# Side-chain recognition between a minibinder and immunity protein 35

The starting design is a 93-residue minibinder that lays a strand and a helix against immunity protein 35 of a Rhizobiaceae polymorphic toxin system.

Target sequence: MDLIAEKLIGKELREIQHKAKYDTMIIFEDGSITAWTDVKVSISFGDDPVIVRDVVWSGEWFTILFNEGEIRVSRIPTSTNPECFIYGSIGQPTLMIVDRGEE

Starting design: GEEEGEEVSEEEVRRLAREARRVEGRPLRFTYFTRRREPITIEIIDPERLTLIFHYPDGRTERIPFSELDEITRERSMLRILASFLRNILRRR

Predicted structure:
């Protein structure tokens, strides 16, 4: 049912690129999320891999839960960007999943 | 301010599309899903003009040259989506 959960659960977080307040790329082993809304990161990288355990949707947040820590992506679009974030897979580049904060 | 990242220009998307077309033997096509699973398939049929074909779930198709997108926000959104797709194709290298 949840396409993003299917793509993210079990995947290793590799990198977070903060290019601007509303331009964050979250890079996983075989895909990425580009976010154009507020992103809050509560991750401590250590010796162990940071692995996605679950994702949680609310009206205002998309939350990625890791074995330790979380990343929250706002589902409130900015005035200039109707999309909140987009997921793209490296292995299946023809598949893109978009959140616009509707619903 | 530092609120938004660099805008993706139409010229940048055309450059990415030409490069992707050169390395990718298949049509430049992706399926765009929302959380509600209402897929739209978008194909770039002309990198030079960024002519797009939209395939809607009800079977309708719509051919739109990029120059005919008339909302600035929608236009900027499409450029970012196209760039993300094209960069993913090229990143496989």
């Amino acid at each position: 049912m949840d396409l993003i959960a299917e793509k993210l659960i079990g995947k290793e977080l590799r990198e977070i690129q903060h290019k601007a307040k509303y331009d964050t790329m979250i890079i996983f082993e075989d895909g990425s999320i580009t976010a154009w809304t507020d992103v809050k990161v509560s991750i401590s990288f250590g010796d162990d891999p940071v692995i996605v355990r679950d994702v949680v949707w609310s009206g205002e947040w998309f939350t990625i839960l890791f074995n330790e820590g979380e990343i929250r992506v706002s589902r409130i679009p900015t005035s200039t960007n109707p999309e909140c974030f987009i997921y793209g897979s490296i292995g299946q580049p023809t598949l893109m999943i978009v959140d616009r904060g509707e619903e | 301010g530092e609120e938004e990242g660099e805008e993706v220009s139409e010229e940048e998307v055309r450059r990415l599309a030409r490069e992707a077309r050169r390395v990718e033997g298949r049509p430049l096509r992706f399926t765009y899903f929302t959380r509600r699973r209402e897929p739209i398939t978008i194909e770039i049929i002309d990198p030079e003009r960024l002519t797009l074909i939209f395939h809607y779930p009800d079977g309708r198709t719509e051919r739109i040259p990029f120059s005919e997108l008339d909302e600035i926000t929608r236009e900027r959104s499409m450029l970012r989506i196209l760039a993300s797709f094209l960069r993913n194709i090229l990143r496989r290298r």

All structures and outcomes here are computed rather than measured. The binder's first strand pairs with a target strand through backbone hydrogen bonds, from T31 and F33 to target T94, M96 and V98. Binder F30 rests on target T94 and M96, while binder Y32 hydrogen-bonds to target E83 and R100. Alongside, the binder's second helix crosses target P82, W36, I86, P93 and I90.

1. The verdict on T34S/N88M is greatly improved predicted binding over the starting design. Binder N88 only grazes the target, whereas M88 settles against target S32, G88, P93 and M96 and makes a backbone hydrogen bond to G91. Binder S34, like the threonine before it, makes only light contact. Filling a largely nonpolar site with methionine is the likelier cause, although neither substitution is tested alone. Both are carried forward.

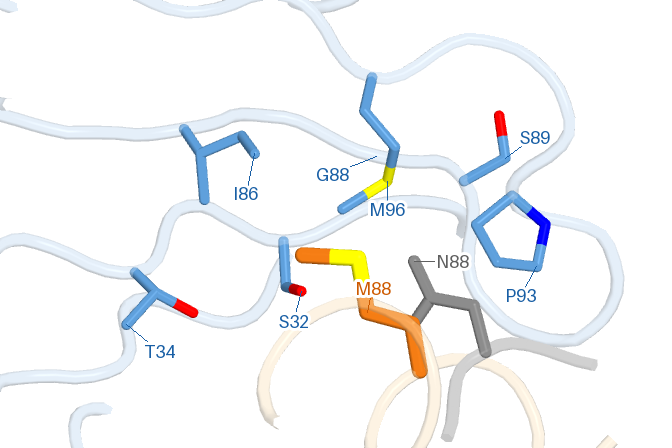
Binder N88M among target S32, G88, P93 and M96, with the old side chain gray, the new one orange and target residues blue. The close-ups each come from a single predicted structure, whose polar contacts are dashed; only those that persist from model to model count as bonds in the text.

2. The F30S/Y32H variant is expected to bind far less avidly than the best design so far. It cannot be placed reliably on the target, so its contacts are unknown. Serine probably cannot cover target T94 and M96 as phenylalanine does, and histidine may fall short of tyrosine's hydrogen bond to target E83.

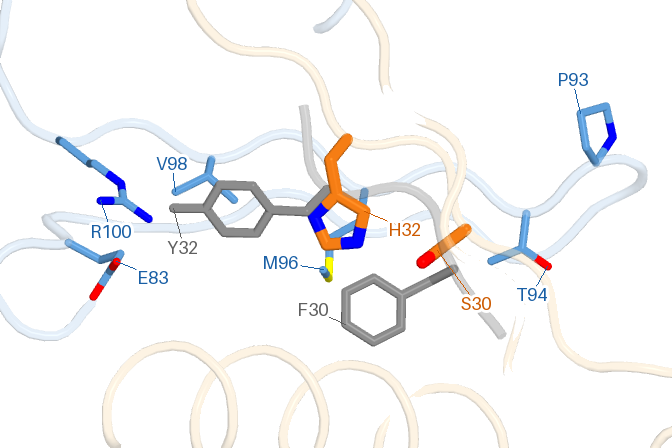
Binder F30S/Y32H with target E83, T94, M96, V98 and R100.

3. Predicted binding after F30I/S34D/M88E is greatly reduced, and no dependable complex emerges. The binder gives up the ring lying on target T94 and M96, and carries a carboxylate where methionine meets target P93 and M96. Burying that charge would plausibly be costly, but the three effects cannot be separated.

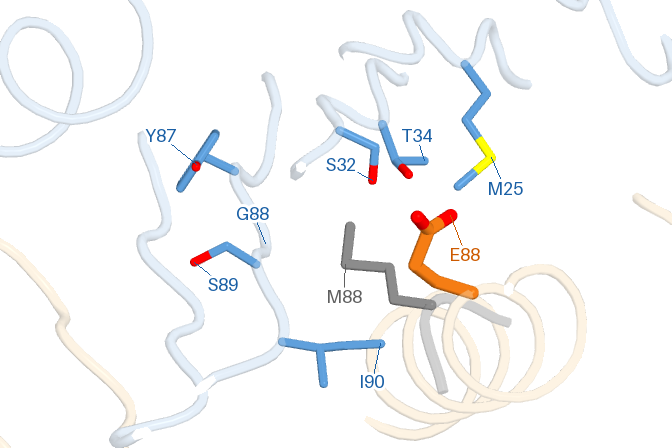
Binder M88E near target S32, T34, G88 and S89.

4. With F33V/I72S/S84A in place, predicted binding rises. Binder V33 keeps the backbone bonds to target M96 and V98 and leans on target L95, where phenylalanine reaches L3. Binder A84 trades a hydrogen bond to target T34 for packing against it, and binder Y32 gains contact with target I86. Binder position 72 makes no lasting contact in either form. Valine's preference for strands and alanine's for helices may both help. All three substitutions are kept.

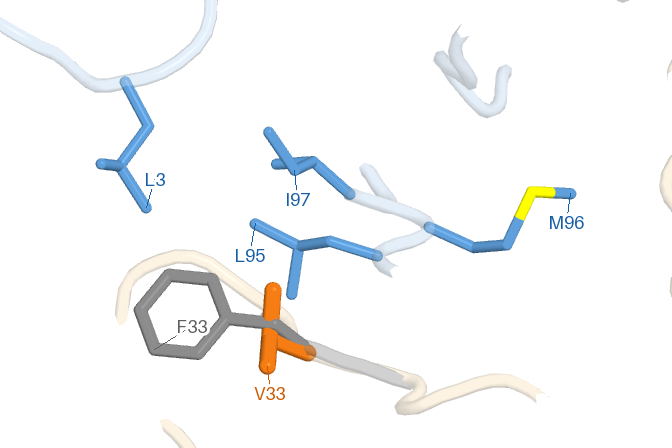
Binder F33V beside target L3, L95, M96 and I97.

5. The verdict on I81L/I89Y is sharply reduced predicted binding. Binder L81 presses on target W36, which isoleucine only brushes, but Y89 loosens the contact with target P93. Elsewhere, binder R26 loses a hydrogen bond to target Q92. The bulky tyrosine may fit poorly against the proline, and new contacts farther along the helix do not appear to compensate.

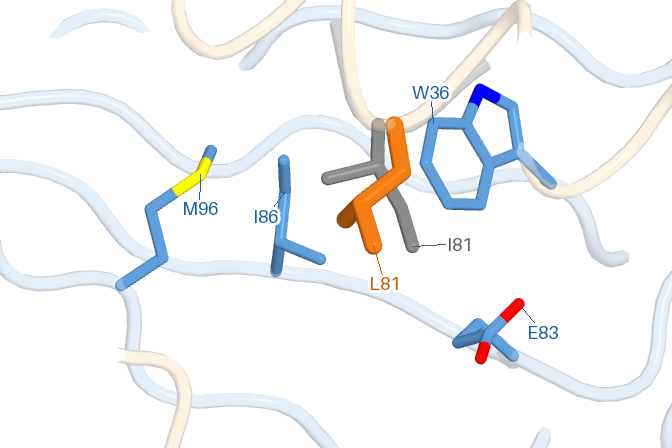
Binder I81L with target W36, E83, I86 and M96.

6. The V8N/F30L variant is predicted to bind much less avidly than the best design so far. Binder N8 picks up only glancing contacts with target D23 and W36. Binder L30 skims target T94 and M96, where phenylalanine sits firmly. This suggests that the site needs the breadth of the ring as well as its hydrophobicity.

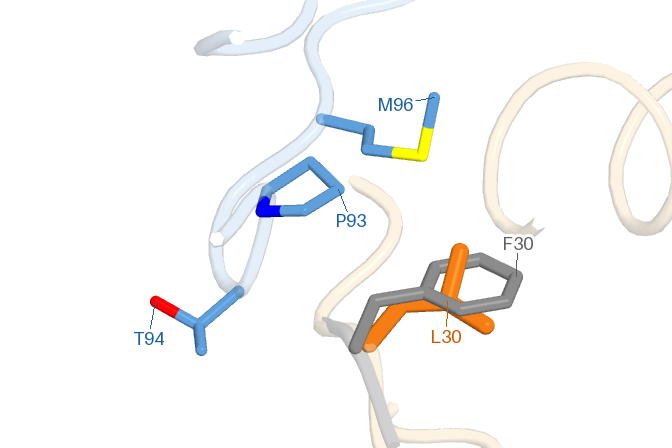
Binder F30L beside target P93, T94 and M96.

7. Modelled binding after R35N/R87K/I89V is reduced. Binder N35 removes a positive charge near target R75 but forfeits arginine's packing against target W57. Binder K87 remains near the like charge of target K19, while losing the packing there and a salt bridge to target D23. The shorter binder V89 no longer reaches target P93. Each substitution sheds a contact, so any could contribute.

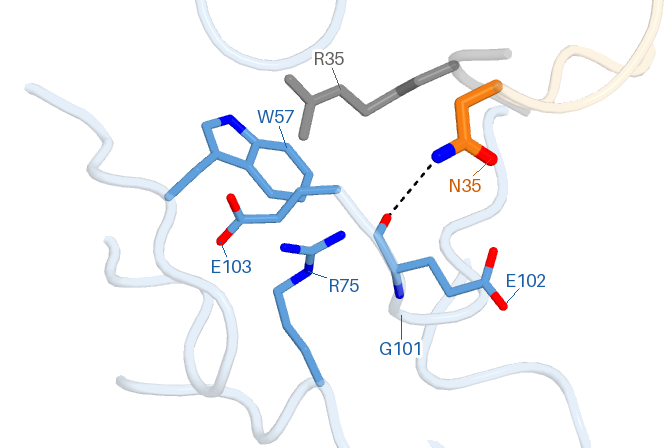
Binder R35N with target W57, R75 and G101.

8. With I81V/R92T in place, computed binding rises. Binder V81, like isoleucine, touches target W36, E83 and I86 lightly. Binder T92 packs against target I90, which arginine merely grazes, and a compact, uncharged side chain may suit that hydrophobic neighbour. Farther away, binder Y32 gains a hydrogen bond to target R100, and binder S34 closes onto target V98 and R100. Both substitutions are carried forward.

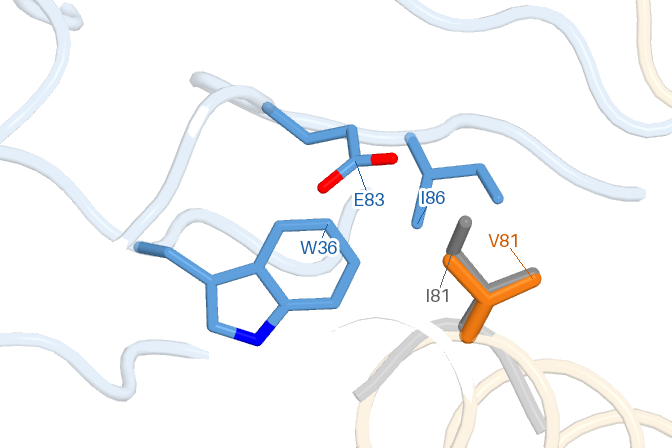
Binder I81V with target W36, E83 and I86.

9. The verdict on F30V/A84E/M88E is a large loss of predicted binding, with no trustworthy placement of the binder. The ring on target T94 and M96 is again removed. Two carboxylates would also face the uncharged surface around target I86, P93 and M96, and at one helical turn apart they might repel each other.

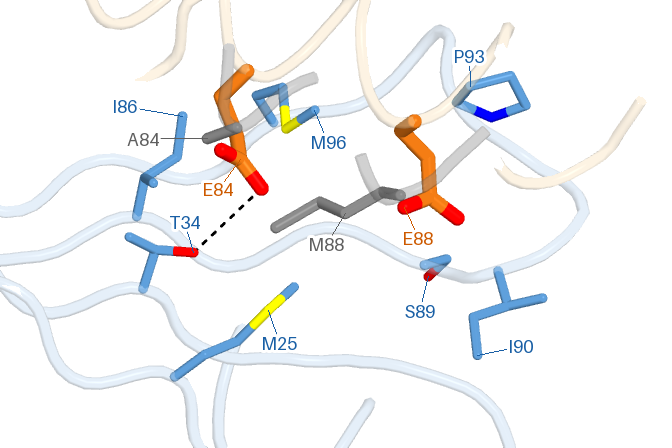
Binder A84E/M88E near target T34, I86, P93 and M96.

10. The V81M/M88R variant is expected to bind far less avidly than the best design so far. Binder M81 makes little contact. Binder R88 retains methionine's contacts and adds hydrogen bonds to target S32, T34 and G88, while binder Y32 loses its bond to target E83. The added bonds may not repay the cost of stripping water from a charged group.

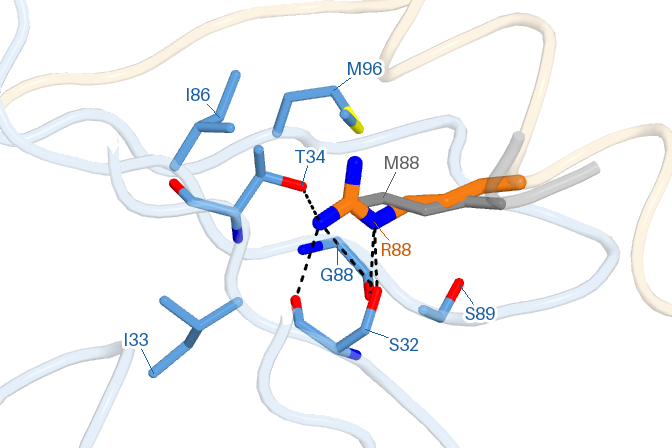
Binder M88R among target S32, T34, G88 and M96.

11. Predicted binding after E6K/F30Y/R35V is greatly reduced, and the binder's position becomes uncertain. Beforehand, binder E6 scarcely meets target A20, and binder R35 lies near the like charge of target R75, so neither looks essential. Tyrosine's extra hydroxyl may be unwelcome at target T94 and M96, but the contacts do not settle the cause.

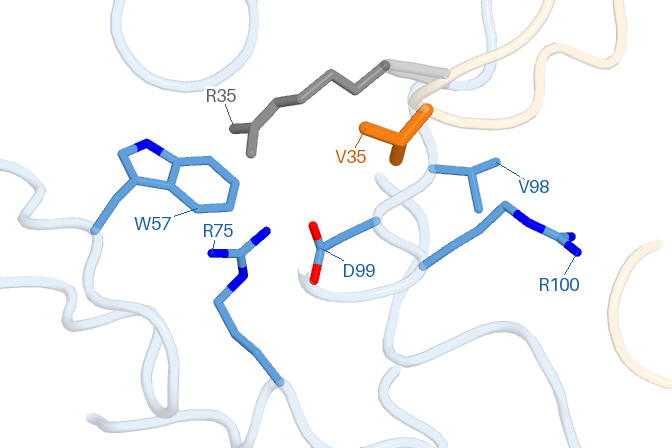
Binder R35V, laid onto the earlier design's pose, with target W57, R75 and R100.

12. With S77E/L90F in place, predicted binding falls steeply. Binder S77 sits against target P82 and hydrogen-bonds to target E83. Glutamate loses both interactions and brings its negative charge next to E83, a repulsion that probably outweighs its new salt bridge to target R100. Binder position 90 has no stable contact before or after.

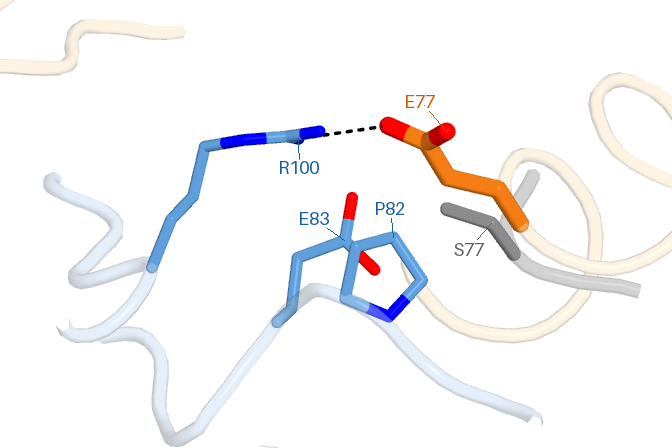
Binder S77E beside target P82, E83 and R100.

13. The verdict on E24P/S34T/R36D is much weaker predicted binding. Binder T34 holds target V98 but releases R100. Binder D36 loses arginine's light contact with target E102 and E103, as might be expected between acids. Binder P24 leaves target G91 and may reshape its own loop, since nearby R26 loses its hold on target Q92.

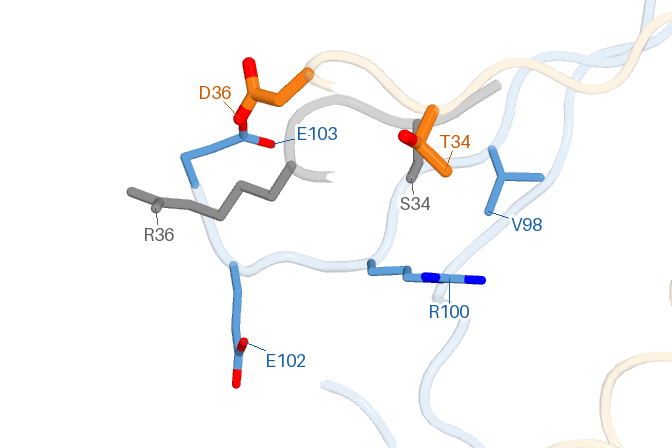
Binder S34T/R36D with target V98, R100, E102 and E103.

14. The T31H/R87W/I89Q variant is predicted to bind far less avidly than the best design so far. Binder H31 preserves strand pairing but loses threonine's packing against target L95. Binder Q89 exchanges contact with target P93 for a hydrogen bond to the backbone of target S89, and binder W87 lies against target K19, Y22 and M25. The binder shifts, gaining a salt bridge from its E12 to target K21 but losing bonds to target Q92 and E83. The new contacts seem to compete with the established ones.

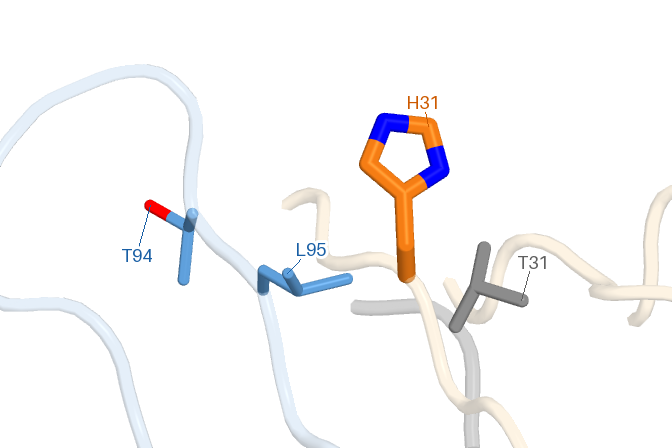
Binder T31H beside target T94 and L95.

15. Computed binding after V33S/S77M/R87V is sharply reduced. Binder S33 keeps its backbone bonds but no longer packs against target L95. Binder M77 leaves target P82 and touches E83 without hydrogen-bonding to it. These losses apparently exceed any relief from binder V87 removing a positive charge near target K19.

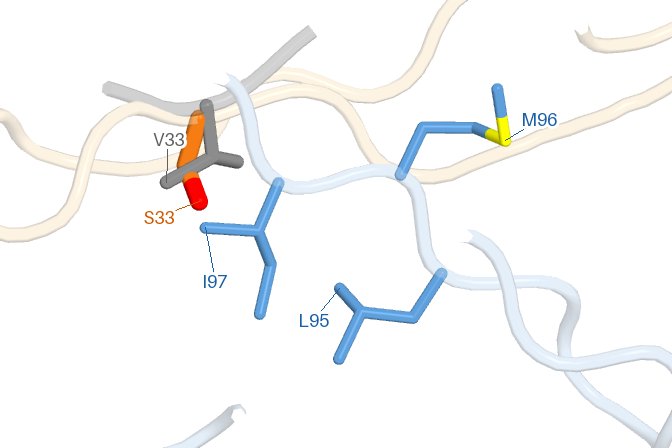
Binder V33S beside target L95, M96 and I97.

16. With R29E/Y32V/R36K in place, modelled binding falls a long way. Binder V32 still meets target V98 but cannot make tyrosine's hydrogen bonds to target E83 and R100. That is the likeliest cause, since binder position 29 remains marginal and binder K36 gains contact with target E103.

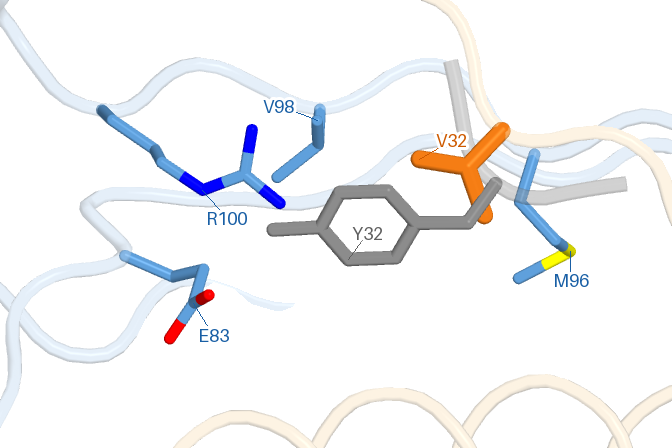
Binder Y32V with target E83, V98 and R100.

17. The verdict on Y32F/F85L is greatly reduced predicted binding, with no reliable bound arrangement. Although both substitutions are conservative, one deletes the hydroxyl that bonds to target E83 and R100, and the other removes a ring from target P93 and M96. Either loss, or both, could be responsible.

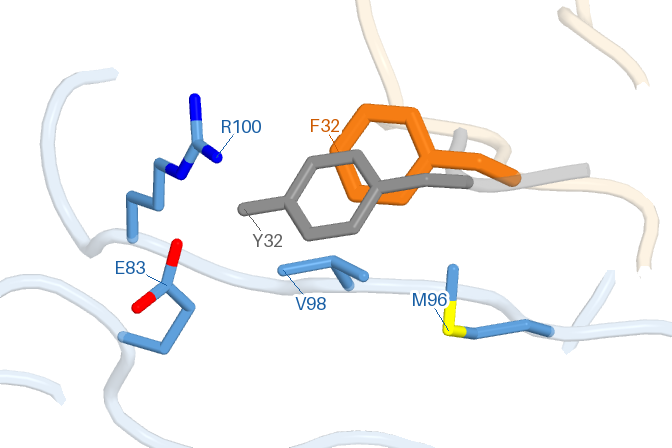
Binder Y32F with target E83, M96, V98 and R100.

The best design overall is variant 8, which carries F33V/T34S/I72S/I81V/S84A/N88M/R92T and is predicted to bind far better than the starting design.

Final design: GEEEGEEVSEEEVRRLAREARRVEGRPLRFTYVSRRREPITIEIIDPERLTLIFHYPDGRTERIPFSELDESTRERSMLRVLAAFLRMILRTR

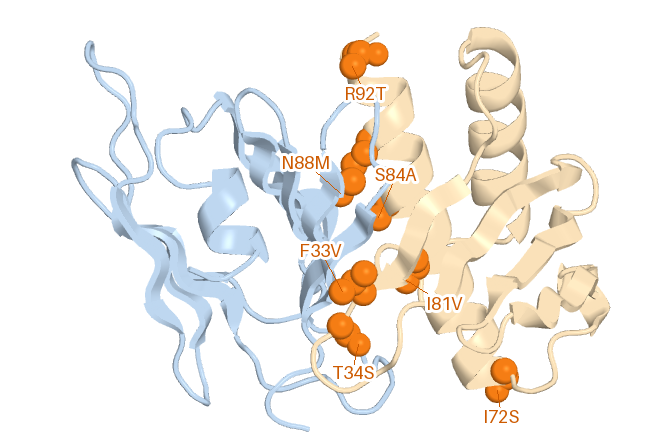
The final complex, with the target pale blue, the binder pale orange and side chains that differ from the start as orange spheres.

The predictions favor a binder that pairs with the target backbone from T94 to V98 and covers the nonpolar surface around target P93 and M96. On the binder, that means phenylalanine at 30 and 85, methionine at 88 and isoleucine at 89. Compact, branched side chains suit binder positions 31 and 33, against target L95, and position 92, against target I90. Around target E83 the preference is for hydroxyl groups, supplied by binder Y32 and S77, with Y32 also reaching target R100. Small residues at binder positions 34, 81 and 84 accompany the gains.

Because every variant combines substitutions, these preferences are inferences. The predictions argue against replacing binder F30 or Y32, placing a charge at binder position 88, setting an acid beside the target's glutamates, and adding bulky side chains whose new contacts come at the expense of the existing interface.